# Designing an antibody Fv against a Bacteroidota acyl carrier protein

The target is an acyl carrier protein from Bacteroidota: MNEEKLIEIVIEILKNAKKQIPANISMNMDLRNDLGLDSFNLAEMTVRIEDITGIDVFEAGVISTLQDAINRLK

The starting Fv, numbered sequentially along each chain: VH: QVQLVQSGSELKKPGASVRISCKASGYTSTLSFMNWVRQAPGQGLEWMGWIRISTGKPTYAQAFTGRFVFSLDTSVNTAYLQINSLEAGDTAVYYCARLDFSSRGALAYWGQGTLVTVSS VL: QSALTQPPSASGSPGQSVTISCTGTSSNIGGDFYVSWYQQHPGSAPKLIIYEDSKRPSGVPDRFSGSKSGNTASLTVSGLQAEDEADYYCSSFTDSIRIVFGGGTKLTVL

Folding the sequences together gives this model.
């Protein structure tokens, strides 16, 4: 899983939820406050990441940004 | 559309095992879960857990982490619920129900239910 | 036993409105998790009637409406008809990414 694929996952989640998609998604954006992901969207993101990687990025605690998620996948 | 067809009713004795099938037909998305829901006679719905269709990874509700086993046979688009060491309290209708995260996380598709009766 | 609390029964006359409550906690309904409602007639499987708190699937009449505030979700059935006599269940996701159901409400149409 790389940054590009994680951004694709976020874009797909936002599309399916009929939410605004930021023109430029950066890895330091806050998942809730900048990307607008609600609790269900974060659950979906967790499932999609685990499906690809086998890793639950929220298992060790709360993450706030896409960079936090990538750091747990290394 | 997705249709879920379950195996027929079962009459079992305590201590036996049973395996209920749930065959899916129609469109399947990659973010689908087959849920199992129990309803004892005259009682409400109980979520037993789910199995991830793409990976076969089961998740069980805490009350169902022992004698209950979820599995898949993807070659025939069928999910299974196995109940081991049956007890009289396992008498219930068992439903399969499909959840799809990309379709907003609701249980939109239900099987017709399978009655399991456990009596001596 | 149920993580979500519903009244065990509700009733109304044809043409009236009835509201069924579903109360949870900050770990489910109050945590911004989606609520769904299911209708079950005797001998039949449950049928989805409300998802995402207030949305109706295709084919569900607009006399069924859902709302959510704080820890409580509500299902309102307006223009009550005889066929609305059924059991109604709410459900929610939880903060551990599981599903919980309410205990169910038997709606009687008098």
């Amino acid at each position: 899983m790389n940054e590009e694929k994680l951004i694709e996952i976020v874009i797909e989640i936002l599309k399916n939820a009929k939410k605004q998609i930021p023109a430029n998604i950066s890895m330091n954006m806050d998942l809730r406050n900048d990307l607008g992901l609600d609790s269900f969207n974060l659950a979906e993101m967790t499932v999609r990441i685990e499906d690809i990687t086998g890793i639950d990025v929220f298992e060790a605690g709360v993450i706030s940004t896409l960079q936090d998620a990538i750091n747990r996948l290394k | 559309q997705v249709q879920l067809v379950q195996s027929g009713s079962e009459l079992k004795k305590p201590g036996a095992s049973v395996r209920i099938s749930c065959k899916a037909s129609g469109y399947t998305s990659t973010l689908s879960f087959m849920n199992w829901v129990r309803q004892a006679p005259g009682q409400g719905l109980e979520w037993m857990g789910w199995i991830r269709i793409s990976t076969g990874k089961p998740t069980y509700a805490q009350a169902f982490t022992g004698r209950f086993v979820f599995s898949l046979d993807t070659s025939v688009n069928t999910a299974y619920l196995q109940i081991n060491s049956l007890e009289a309290g396992d008498t219930a209708v068992y439903y399969c129900a499909r959840l799809d995260f990309s379709s907003r996380g609701a249980l939109a598709y239900w099987g017709q239910g399978t009655l399991v009766t456990v009596s001596s | 036993q149920s993580a979500l609390t519903q009244p065990p029964s509700a009733s109304g006359s044809p043409g009236q409105s009835v509201t069924i409550s579903c109360t949870g906690t900050s770990s489910n309904i109050g945590g911004d998790f989606y609520v769904s409602w299911y209708q079950q007639h005797p001998g039949s499987a449950p049928k989805l009637i409300i998802y995402e708190d207030s949305k109706r699937p295709s084919g569900v009449p607009d006399r069924f409406s859902g709302s959510k505030s704080g820890n409580t979700a509500s299902l309102t059935v307006s223009g009550l008809q005889a066929e609305d006599e059924a059991d109604y269940y709410c459900s929610s996701f939880t903060d551990s990414i599981r599903i919980v159901f309410g205990g169910g409400t038997k709606l009687t149409v008098l």

All structures and effects described here were computed rather than measured.

## CDR-H2 and the VL loops

The first mutant, VH S54R with VL I97R, was predicted to be beneficial. The starting Fv had no reliable placement on the target. Now VH Arg54 formed a salt bridge with target Asp51, while VL Arg97 paired with target Asp56, hydrogen-bonded to Thr46 and lay against Phe58. Positive charge plausibly suited this acidic surface, though neither change was tested alone. This mutant became the reference.

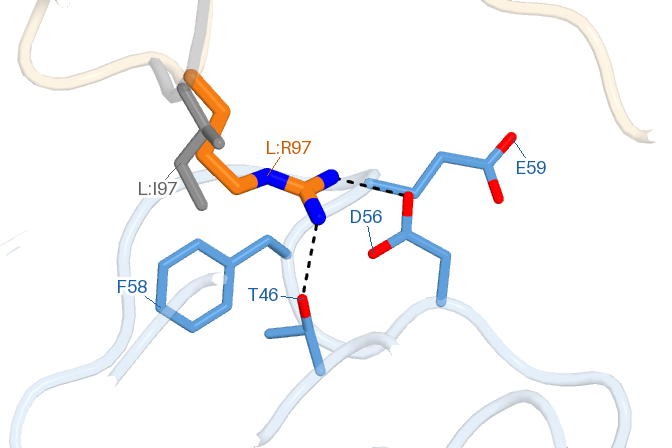
VL I97R near target Thr46, Asp56 and Phe58, with the old binder overlaid on the new pose, the old side chain gray, the new one orange and target residues blue. These views use one predicted model apiece and draw its polar contacts as dashes; the description keeps to bonds found in a majority of the models.

Adding VH T55I and VL D32Y was computed to be favorable, and both were kept. VL Asp32 had only grazed target Ser39, whereas the tyrosine packed against target Arg32 and hydrogen-bonded to Asn33 and, through the backbone, Ser39. VL Phe93 also gained a backbone hydrogen bond to Ser39, and VL Asp95 a salt bridge to Arg32. VH Ile55 made no lasting contact, so the tyrosine seemed the likelier contributor.

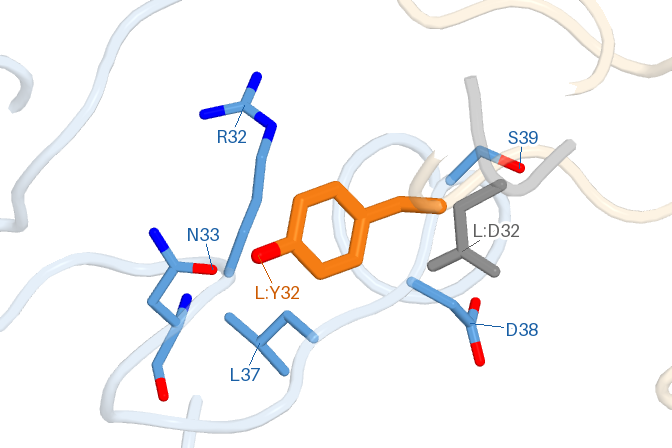
VL D32Y beside target Arg32, Asn33 and Ser39.

## CDR-H1 and its neighboring loops

The combination of VH F33Y, VH R104G and VL R97K was strongly disfavored by the calculation, leaving the reference unchanged. Previously, VH Phe33 had touched target Val47, VH Arg104 had touched Ala17, and VL Arg97 had engaged Ala43, Thr46 and Asp56. The mutant could not be placed reliably, so the responsible change could not be identified.

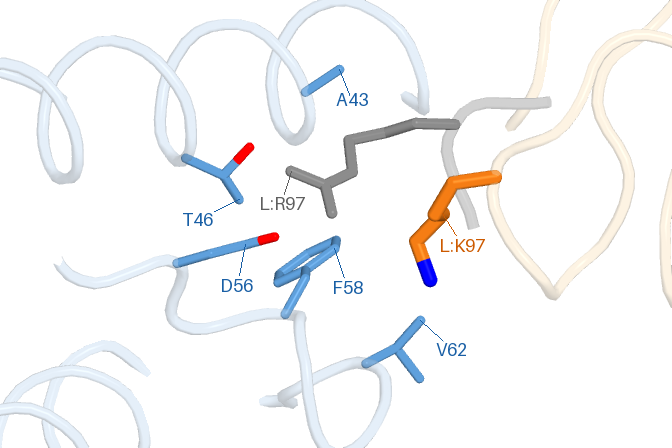
VL R97K overlaid on the earlier design's pose, near target Ala43, Thr46 and Asp56.

On its own, VH F33V was predicted to be beneficial and was carried forward. Phenylalanine had packed against target Val47, while valine made no consistent contact in this model. The contacts did not explain the gain, although a smaller side chain may have let neighboring loops settle more easily.

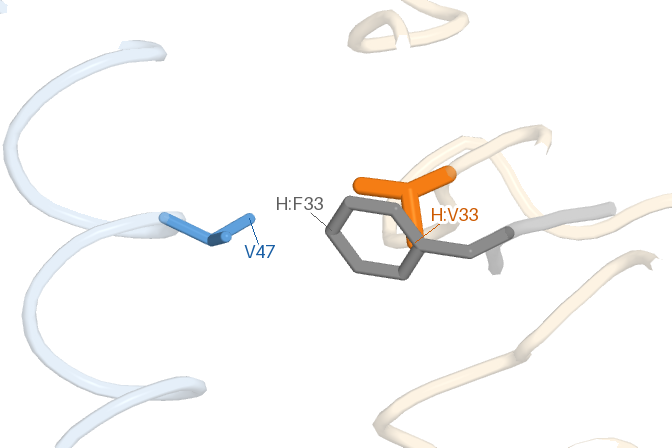
VH F33V beside target Val47.

## The surface around target Ser39 and Phe40

The VL Y32S mutant was expected to be a weaker binder and was dropped. In the reference, the tyrosine spread across target Arg32, Leu37, Asp38, Ser39 and Leu42, with a backbone-to-backbone hydrogen bond to Ser39. Serine retained only the packing against Asp38, probably because it was too small to cover this patch.

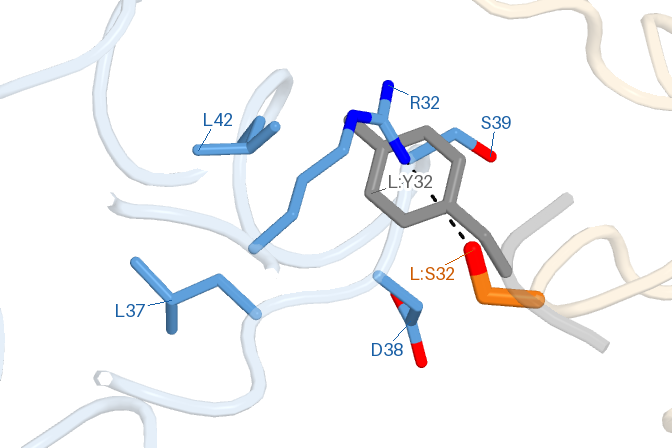
VL Y32S near target Arg32, Leu37, Asp38, Ser39 and Leu42.

VH R104N was computed to be unfavorable and was not kept. Arginine had rested against target Ala17 and Phe40, but asparagine merely brushed Phe40. The length of arginine, whose aliphatic stem can pack against nonpolar groups, probably mattered.

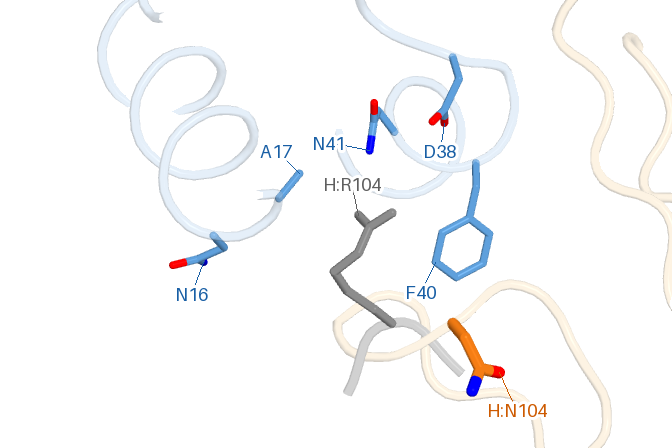
VH R104N near target Ala17, Asp38 and Phe40.

Together, VH R54L, VH R104L and VL S96D were predicted to be deleterious, so the reference stood. VH Leu54 preserved the packing against target Asp51, but VH Leu104 lost Ala17 and Phe40, and VL Asp96 lost a marginal contact with Phe58. Hydrophobicity alone apparently did not replace arginine's reach, though the other changes may have contributed.

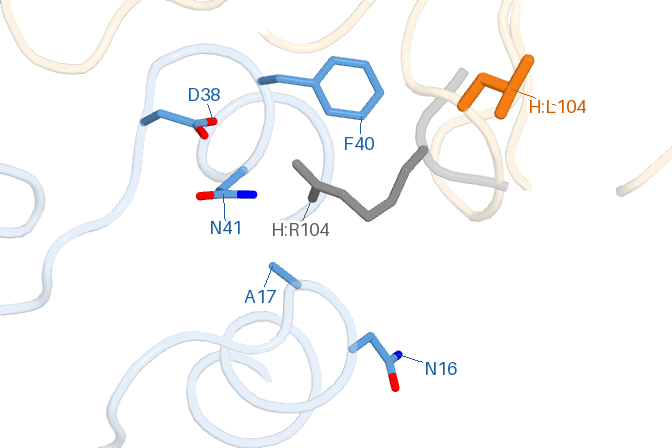
VH R104L near target Ala17 and Phe40.

The calculation disfavored VL Y32D with VL R97M, and both were discarded. Restoring aspartate reduced the tyrosine's broad footprint to glancing contacts with target Arg32 and Ser39. Methionine packed against target Leu42, Ala43, Thr46 and Phe58 but could not form arginine's salt bridges to Glu50 and Asp56. VL Phe93 also lost Ser39, and VH Arg104 lost Ala17. Either change could have been costly.

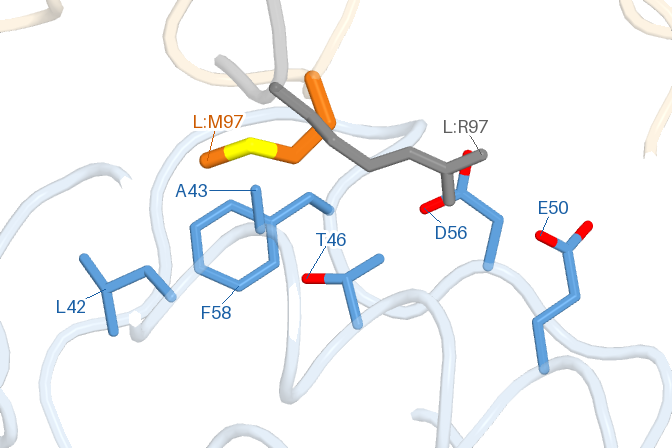
VL R97M among target Leu42, Ala43, Thr46, Glu50, Asp56 and Phe58.

With VL F93V and VL D95V, the Fv was expected to be a much weaker binder, and the pair was rejected. VL Phe93 had packed against target Ser39, Phe40 and Ala43 and made a backbone hydrogen bond to Ser39, none of which valine held. VL Val95 still touched target Val62, as aspartate had. That suggested position 93 as the larger problem, without isolating it.

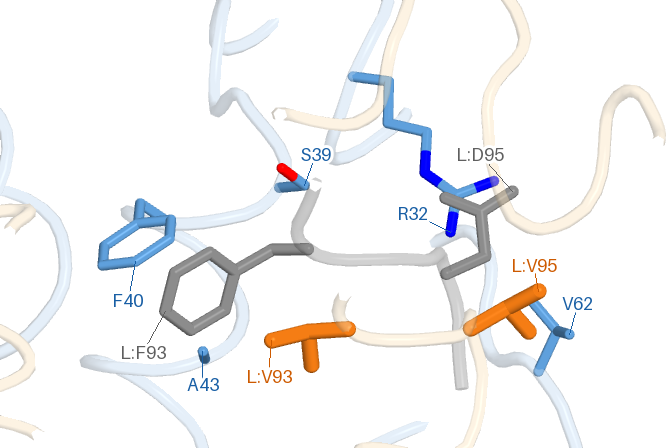
VL F93V and D95V near target Arg32, Ser39, Phe40, Ala43 and Val62.

The mutant carrying VH R54N, VH I55V and VL F93I was favored by the calculation and became the reference. VL Ile93 gave up target Ala43 but kept the Ser39 hydrogen bond and the packing against Ser39 and Phe40, so an aromatic ring was apparently unnecessary. VH Asn54 lost contact with target Asp51, and VH Val55 traded packing on Glu50 for a light touch on Asp51. These contacts offered no clear reason for the gain.

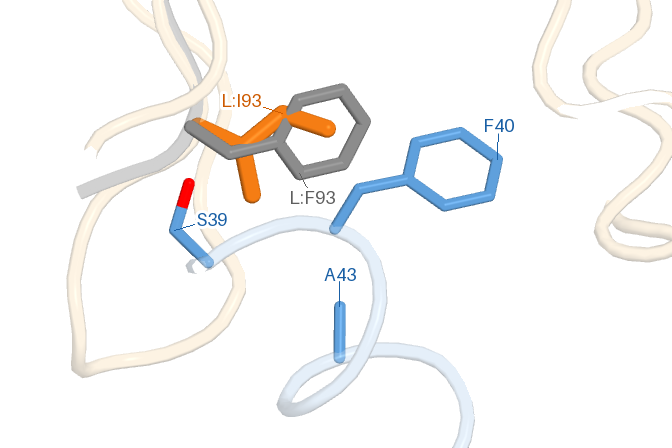
VL F93I beside target Ser39, Phe40 and Ala43.

Combining VH L99I, VH R104Q and VL Y34K was computed to be unfavorable, and none was retained. VH Ile99 still packed against target Phe40. VH Gln104, however, lost arginine's Ala17 contact and its salt bridge to Asp38, present in this reference, and only grazed Phe40. VL Lys34 kept its backbone hydrogen bond to Ser39 but packed against Asp38 instead of Phe40. Poorer coverage of Phe40 was one plausible cause.

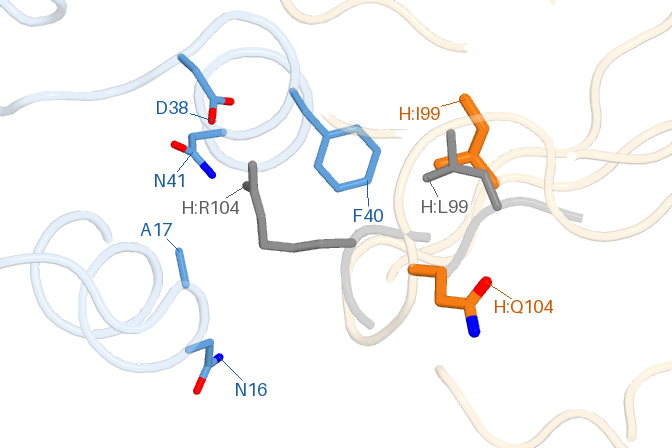
VH R104Q and L99I near target Ala17, Asp38 and Phe40.

VL Y32N was predicted to be strongly deleterious and was set aside. Asparagine kept the Asp38 contact and the backbone hydrogen bond to Ser39, but lost the packing against target Arg32. Nearby, VL Tyr34 lost its hold on Ser39 and Phe40, suggesting that the ring at position 32 helped seat the whole loop.

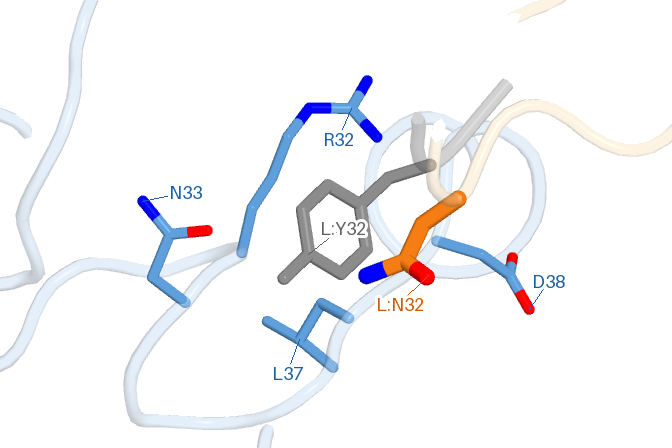
VL Y32N near target Arg32, Leu37 and Asp38.

VL Y32E was likewise computed to be highly unfavorable and was not adopted. Where tyrosine had engaged target Arg32, Asp38 and Ser39, this mutant yielded no dependable pose. Repulsion from Asp38 was possible, but the neutral replacements had also fared poorly, pointing to loss of the ring as the common cause.

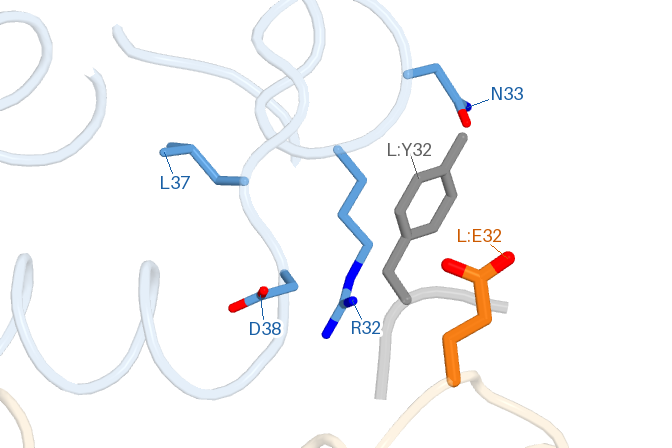
VL Y32E near target Arg32, Leu37 and Asp38.

## The target helix from Phe40 to Asp51

Pairing VH F101E with VL Y32N gave an Fv expected to be a far weaker binder, so the reference held. VH Phe101 had lain along target Phe40, Ala43, Glu44 and Val47, and the mutant had no reliable placement. Glutamate seemed ill-suited to a largely nonpolar patch beside Glu44, but VL Y32N had been very costly alone, leaving the effect of F101E uncertain.

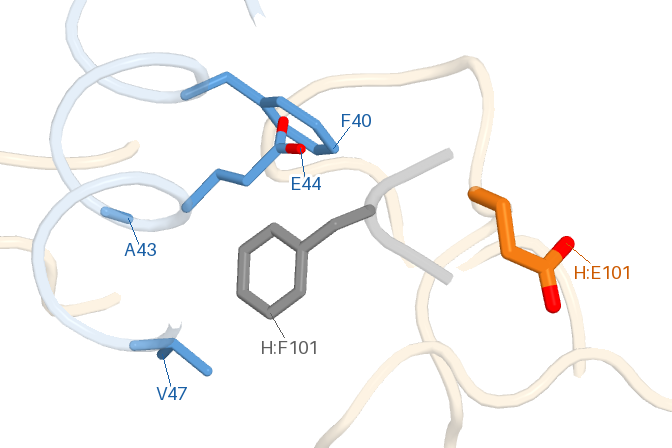
VH F101E overlaid on the earlier design's pose, beside target Phe40, Ala43, Glu44 and Val47.

The single change VH R52N was predicted to be beneficial and entered the reference. Arginine had packed against target Val47 and formed a salt bridge with Asp51. Asparagine hydrogen-bonded to both Glu50 and Asp51, while VH Asn54 gained a hydrogen bond to Asp51 and VH Val55 packed against it. Although VH Lys57 lost a salt bridge to Glu50, the shorter residue probably let CDR-H2 fit more closely.

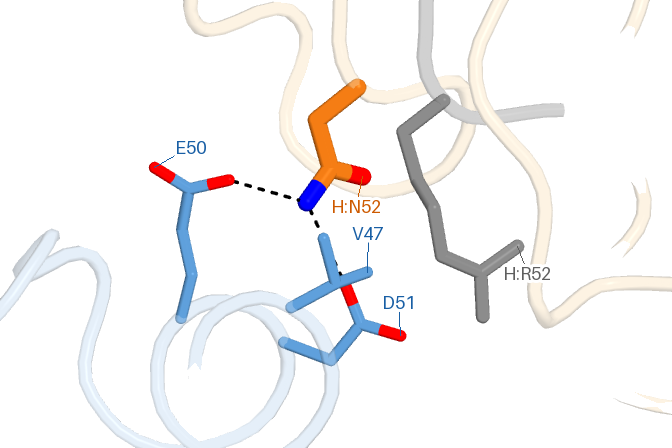
VH R52N beside target Val47, Glu50 and Asp51.

The calculation strongly disfavored VH K57F, VH R104Y and VL D95Y together, and they were not kept. VH Phe57 packed against target Glu50 and Gly54 but lost lysine's salt bridge to Glu59 and hydrogen bond to the Gly54 backbone. VH Tyr104 held none of arginine's contacts. VL Tyr95 touched target Arg32, Ser39, Leu42 and Val62 but gave up the salt bridge to Arg32. The added packing apparently could not offset the lost charge pairs.

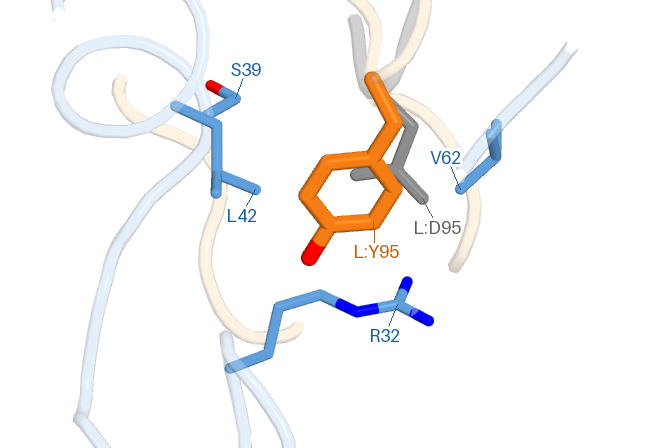
VL D95Y near target Arg32, Ser39, Leu42 and Val62.

## What this target wants from a binder

The best design carried VH F33V, R52N, S54N and T55V with VL D32Y, F93I and I97R. It had a confidently modelled interface and was expected to be a much stronger binder than the starting Fv.

Its sequences: VH: QVQLVQSGSELKKPGASVRISCKASGYTSTLSVMNWVRQAPGQGLEWMGWININVGKPTYAQAFTGRFVFSLDTSVNTAYLQINSLEAGDTAVYYCARLDFSSRGALAYWGQGTLVTVSS VL: QSALTQPPSASGSPGQSVTISCTGTSSNIGGYFYVSWYQQHPGSAPKLIIYEDSKRPSGVPDRFSGSKSGNTASLTVSGLQAEDEADYYCSSITDSRRIVFGGGTKLTVL

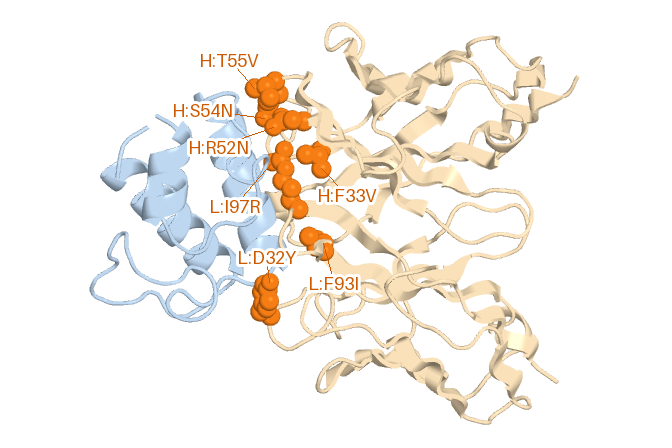
The whole final complex, with the target pale blue, the binder pale orange and side chains that differ from the start as orange spheres.

The predictions favored broad coverage of the target's Arg32 to Phe40 region. The clearest preference was for tyrosine at VL 32, over serine, asparagine or glutamate. Target Phe40 was met by VL Tyr34, VL Ile93, VH Leu99, VH Phe101 and the long side chain of VH Arg104, which also paired with Asp38 and was preferred to asparagine.

Farther along the helix, single changes favored compact side chains: valine at VH 33, which touched target Val47 in the best design, and asparagine at VH 52, which joined VH Asn54 in hydrogen bonding to the acidic Glu50 and Asp51 patch.

The best model also paired VL Arg97 with target Glu50 and Asp56, VH Lys57 with Glu59, and VL Asp95 with Arg32, although these positions were changed only in combinations. Overall, the predictions argued against removing the ring at VL 32, replacing VH Arg104 and, less conclusively, shrinking VL 93 to valine or trading these salt bridges for hydrophobic bulk.